User: The target is the peptide methionine sulfoxide reductase MsrB from Photorhabdus laumondii subsp. laumondii. Where does my nanobody sit on it?

Target: MAKHPEVSLYKELTDIQRHVTQNAGTEPPFSGKLLHNKKSGVYHCLCCEQPLFMSGTKFDSGCGWPSFYQPATHDAVQYLDDDSHNMHRIEVRCGHCNAHLGHVFPDGPQPTGERFCINSAALSFTDENTGEKTVG

Starting nanobody: QWQLVESGGGLVQAGGSLRLSCTASGFTVGDQWNGWYRQTAGNEREWVAIIFGDGLTLYADSVKGRFTISRDNAKNTVYLQMNSLKPEDTAVYYCATVDAYVDRIASWGQGTPVTVSS

Backbone model:
Amino acid sequence: MAKHPEVSLYKELTDIQRHVTQNAGTEPPFSGKLLHNKKSGVYHCLCCEQPLFMSGTKFDSGCGWPSFYQPATHDAVQYLDDDSHNMHRIEVRCGHCNAHLGHVFPDGPQPTGERFCINSAALSFTDENTGEKTVG
Amino acid sequence: QWQLVESGGGLVQAGGSLRLSCTASGFTVGDQWNGWYRQTAGNEREWVAIIFGDGLTLYADSVKGRFTISRDNAKNTVYLQMNSLKPEDTAVYYCATVDAYVDRIASWGQGTPVTVSS
């Protein structure tokens, strides 16, 4: 189900998590907890827990944010034109709850050529071997 | 082409203040995101402060209330005002510019060392 205003999830968000997911902000580069995560598992939307990215699509882009070349499924994310800050970029949002995640660029690796540059603060990660969850 | 040069570091007593400067050449700081980072021996650089293109600022928890990032577009310079310094603030401080159009670090400075003695 979609997130409801009366559910206090936003009150449990840290300032950076709220900045990113609720206010379409960007976390500082090289600040994210999941940036260097190399464990196998699934990255979920922090806000609604939908699967967004699989660890197998994560790559080291050097850009300072978690980077993926493909979402978990075609419907996992949605795309919006973003002309903010006098720049044209393609915003990526959670396909289920519409939380801001980051942006996608055409400079990624094969097979897709895409780089999904995603705020760690918009994600949680579940380790497929241990079940341990990490909040980004 | 794009260059950043930090200055203003040095030796200071605990409780003291320093103002770091980061002067850019080859581009204009006012249109970019600018950040300060610091590094101690044997550790990775850690984020300290950032100023976004719209003027919003964010700070690492360890420096909130003590450090202030700002910029002066006329001088093409970004500042870090560091107050109430502690020995744990000892590090080499680096400025960085982020190209938000492509979400990448565009340039790093060479660093300016800061030592806070007890």

Advisor: The site is mostly loops, including the target's Thr26 to Ser31 stretch, Trp65 and Met87, with Arg89, Phe105, Arg115 and Cys117 coming from strands. Numbering is sequential along each chain, not by an antibody scheme. All structures and outcomes here come from prediction rather than measurement.

User: In the first trial, does D54L in CDR2 give stronger binding than the start?

Advisor: No, predicted binding weakens, so the start remains the current lead. The binder's Asp54 has no steady contact with the target, and the leucine variant cannot be placed with confidence, so the contacts leave the loss unexplained.

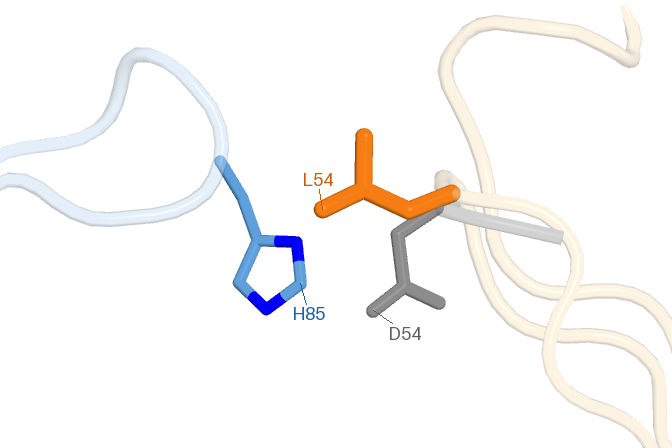
D54L near the target's His85, with the old side chain in gray, the new one in orange and the target residue in blue. These views use one predicted model apiece and draw its polar contacts as dashes; a bond that most other predictions lack is treated as absent in the text.

User: How does Y101A in CDR3 stack up against the current lead?

Advisor: Ahead of it in predicted binding, and the mutation is kept. Alanine rests against the target's Met87 just as tyrosine does. The ring seems unnecessary for that contact and may be awkward to accommodate.

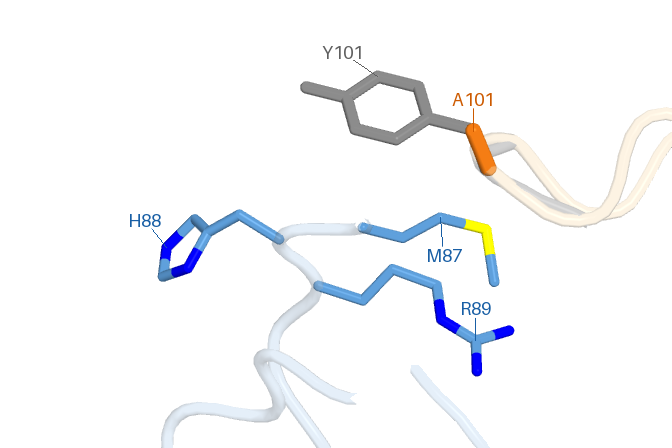
Y101A with the target's Met87, His88 and Arg89.

User: Would I105K in CDR3 compromise the binder's hold?

Advisor: Yes, it is predicted to do so severely, and Ile105 stays. Isoleucine lies against the target's Pro29 and Phe30, while the lysine variant has no reliable pose. A charge is probably a poor match for this nonpolar patch.

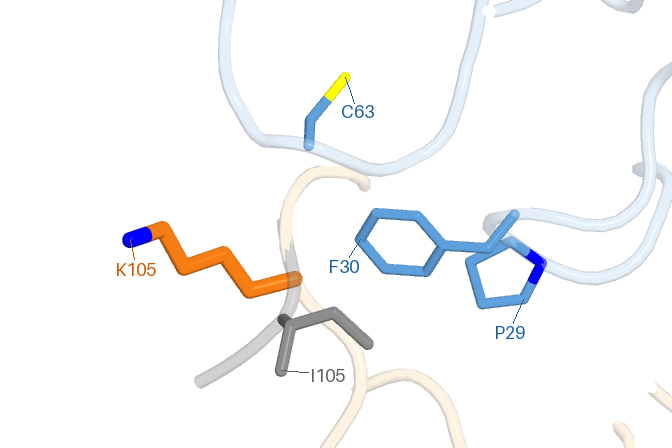
I105K with the target's Pro29, Phe30 and Cys63.

User: Does F52Y in CDR2 strengthen binding?

Advisor: Yes, stronger binding is predicted, and Tyr52 joins the current lead. Phenylalanine only grazes the target's Thr26, whereas tyrosine forms a hydrogen bond to that residue's backbone. The added hydroxyl is the likely source of the gain.

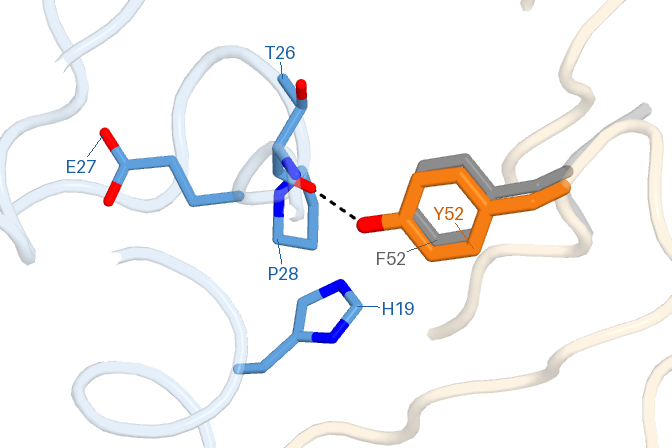
F52Y with the target's His19, Thr26, Glu27 and Pro28.

User: How does a variant with both I50V in CDR2 and R104P in CDR3 compare?

Advisor: It falls behind in predicted binding, so neither mutation is kept. Valine preserves isoleucine's contact with the target's Pro28. Proline touches the target's Cys63 but gives up arginine's salt bridge to Asp107 and its packing against the like-charged Arg115.

Elsewhere, the binder's Tyr52 and Leu58 reach the target's His19, but Leu58 leaves Pro28. The binder's Val102 also loses its backbone hydrogen bond to the target's Arg115, and Asp103 parts from the target's Phe105. Proline may distort CDR3, though this trial cannot separate the two mutations.

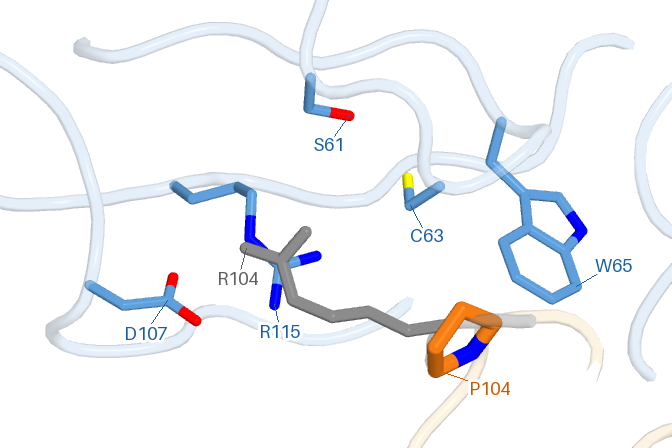
R104P with the target's Cys63, Asp107 and Arg115.

User: Would D103L in CDR3 loosen the hold?

Advisor: Unlikely; the hold is predicted to tighten, and Leu103 is carried forward. Aspartate forms a salt bridge with the target's Arg89 while sitting against Trp65, Phe105 and Cys117. Leucine loses the bridge, keeps that packing and a backbone hydrogen bond to the target's Arg115, and adds contact with the target's His103. This largely aromatic pocket appears to suit a hydrophobic side chain better than a charged one.

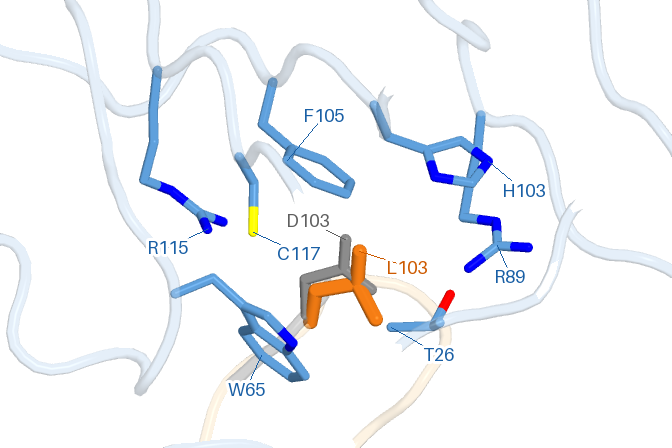
D103L with the target's Trp65, Arg89, His103, Phe105, Arg115 and Cys117.

User: Does Y52R bring stronger binding than the current lead?

Advisor: No, predicted binding weakens sharply, so Tyr52 stays. Arginine merely brushes the target's His19, Gly25 and Thr26, and the hydrogen bond to the Thr26 backbone is gone. A flexible, charged chain seems a poor substitute for a hydroxyl held on a rigid ring.

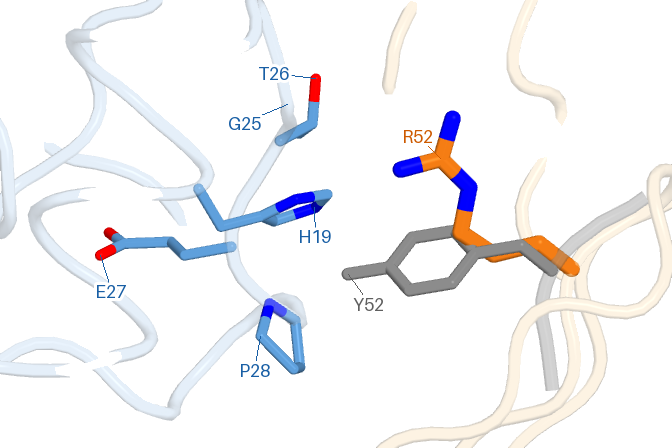
Y52R with the target's His19, Gly25 and Thr26.

User: Where does A101F stand against the current lead?

Advisor: Behind it in modelled binding, so Ala101 remains. Phenylalanine keeps the contact with the target's Met87 and adds His85, so contacts alone do not explain the drop. Together with the tyrosine result, it suggests that a ring carries a cost here.

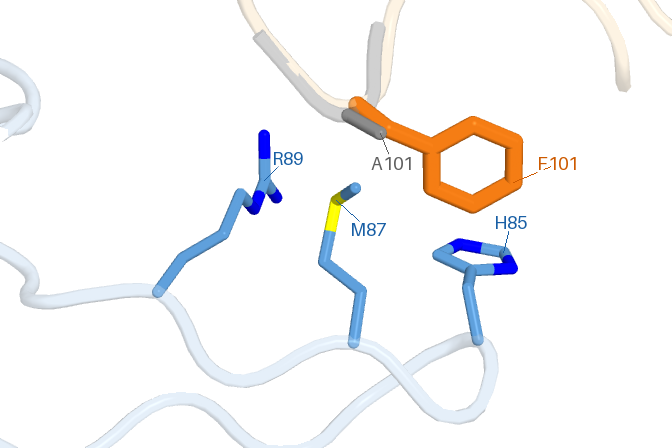
A101F with the target's His85, Met87 and Arg89.

User: Would A100D and L103V together, both in CDR3, compromise the hold?

Advisor: Yes, a large loss is predicted, and both are dropped. Asp100 keeps alanine's backbone hydrogen bond to the target's Arg89 but loses its contact with Met87. Val103 still meets the target's Trp65, Phe105 and Cys117, but loses leucine's contact with His103 and its backbone bond to Arg115.

New contacts from the binder's Trp47 and Leu58, to the target's Ile16 and His19 respectively, do not compensate. The cause could be the new charge, the less filled pocket, or both.

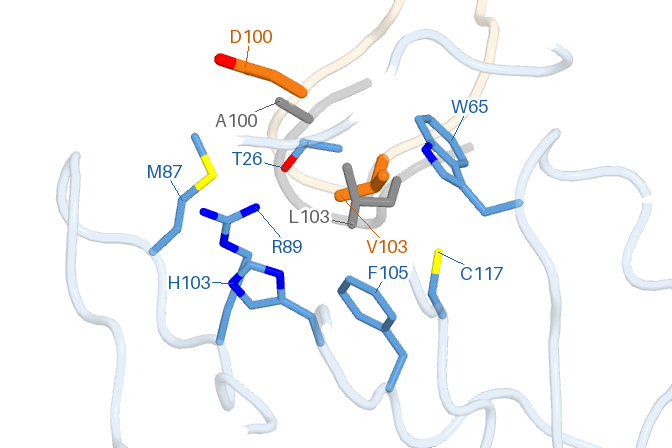
L103V and A100D with the target's Trp65, Met87, Arg89, His103, Phe105 and Cys117.

User: Does A101Q improve binding?

Advisor: No; predicted binding about matches the current lead, which keeps alanine. Glutamine also rests on the target's Met87, while a contact between the binder's framework Glu44 and the target's His36 disappears. A longer side chain seems tolerable at this position if it is flexible.

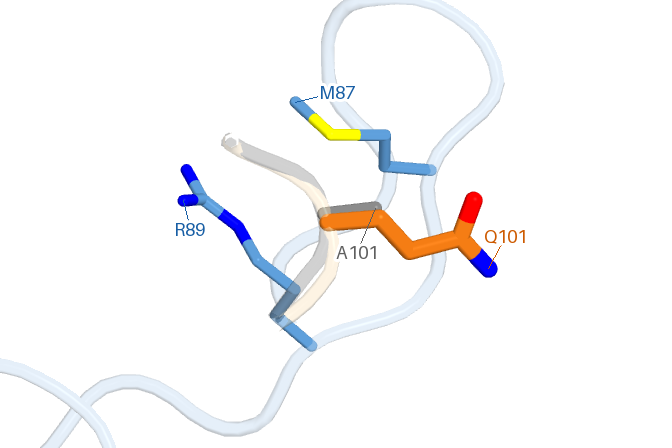
A101Q with the target's Met87 and Arg89.

User: How does W33Y in CDR1 measure up?

Advisor: Roughly level in predicted binding, and Trp33 is retained. Tyrosine trades tryptophan's packing against the target's Thr26 for a hydrogen bond to Arg89. The binder's Val98 gains contact with the target's Trp65, and its Glu44 loses the target's His36. These gains and losses may cancel.

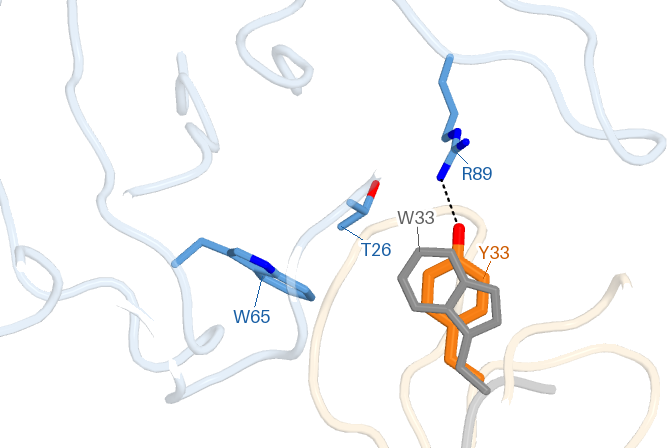
W33Y with the target's Thr26, Trp65 and Arg89.

User: Would L56A in CDR2 weaken the hold?

Advisor: Unlikely; the predicted hold stays about the same, and the current lead is unchanged. Leucine only skims the target's His19 and alanine makes no lasting contact, so this side chain probably contributes little.

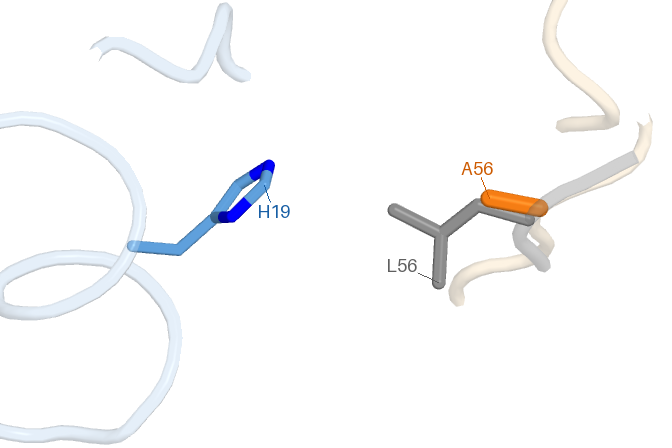
L56A with the target's His19.

User: Does Y52H make for stronger binding?

Advisor: No, computed binding weakens, and Tyr52 again stays. Histidine hardly touches the target's Thr26 and lacks tyrosine's hydrogen bond to its backbone. Although histidine can donate a hydrogen bond, it is probably too short to make this one.

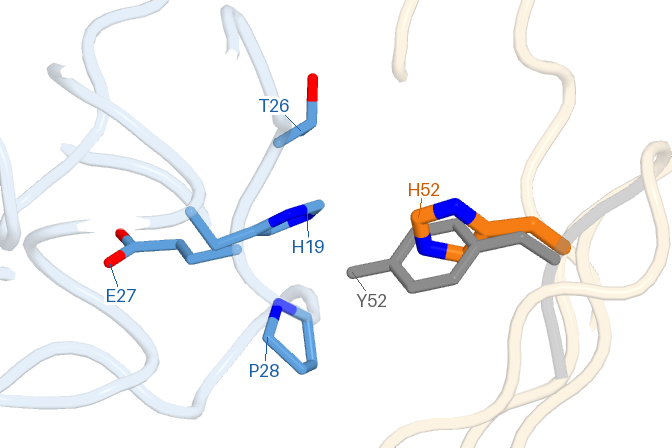
Y52H with the target's His19, Thr26, Glu27 and Pro28.

User: How does A101W compare with the current lead?

Advisor: It trails in predicted binding and is set aside. Tryptophan contacts the target's Met87, which alanine already reaches. Tyrosine, phenylalanine and tryptophan all rank below alanine while glutamine is level, which points to rigid bulk as the likely problem.

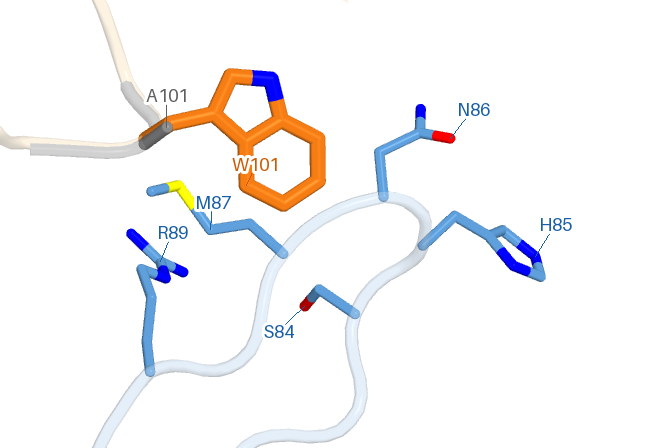
A101W with the target's His85, Met87 and Arg89.

User: Would G53D in CDR2 together with A100I in CDR3 compromise the hold?

Advisor: Unlikely; the hold is expected to tighten, and both are kept. Where glycine has no steady contact, Asp53 forms a hydrogen bond to the target's His85. Ile100 also leans on His85, while preserving alanine's contact with the target's Met87 and its backbone bond to Arg89. The binder's Val98 gains contact with the target's Trp65 as well. Engaging His85 plausibly helps, but neither mutation is tested alone.

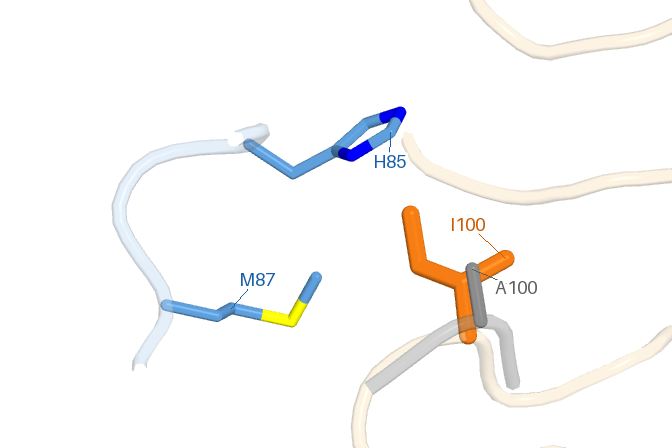
A100I with the target's His85 and Met87.

User: Which design ranks best overall?

Advisor: The one carrying F52Y, G53D, A100I, Y101A and D103L. It ranks far above the start in predicted binding, and its interface is modelled with confidence.

Final nanobody: QWQLVESGGGLVQAGGSLRLSCTASGFTVGDQWNGWYRQTAGNEREWVAIIYDDGLTLYADSVKGRFTISRDNAKNTVYLQMNSLKPEDTAVYYCATVDIAVLRIASWGQGTPVTVSS

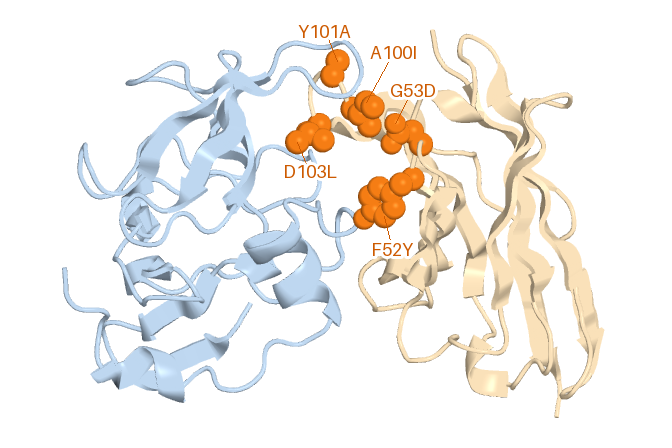
The final complex, with the target in pale blue, the binder in pale orange and the side chains that differ from the start as orange spheres.

User: What does this target want from a binder?

Advisor: The predictions favor hydrophobic anchors in CDR3: leucine at 103 for the target's pocket of Trp65, His103, Phe105 and Cys117, and isoleucine at 105 against its Pro29 and Phe30. They also favor tyrosine at 52 to reach the target's Thr26 backbone, the pairing of Asp53 and Ile100 beside its His85, and a small or flexible residue at 101.

The best design also retains Arg104, bridged to the target's Asp107, and the framework aromatics Tyr37, Trp47 and Trp108 along the target's Pro28 to Ser31 loop, though no trial isolates their contributions.

The predictions disfavor aromatic rings at binder position 101, lysine at 105, aspartate at 103, arginine or histidine in place of Tyr52, and leucine at 54. They also count against combining I50V with R104P, or A100D with L103V.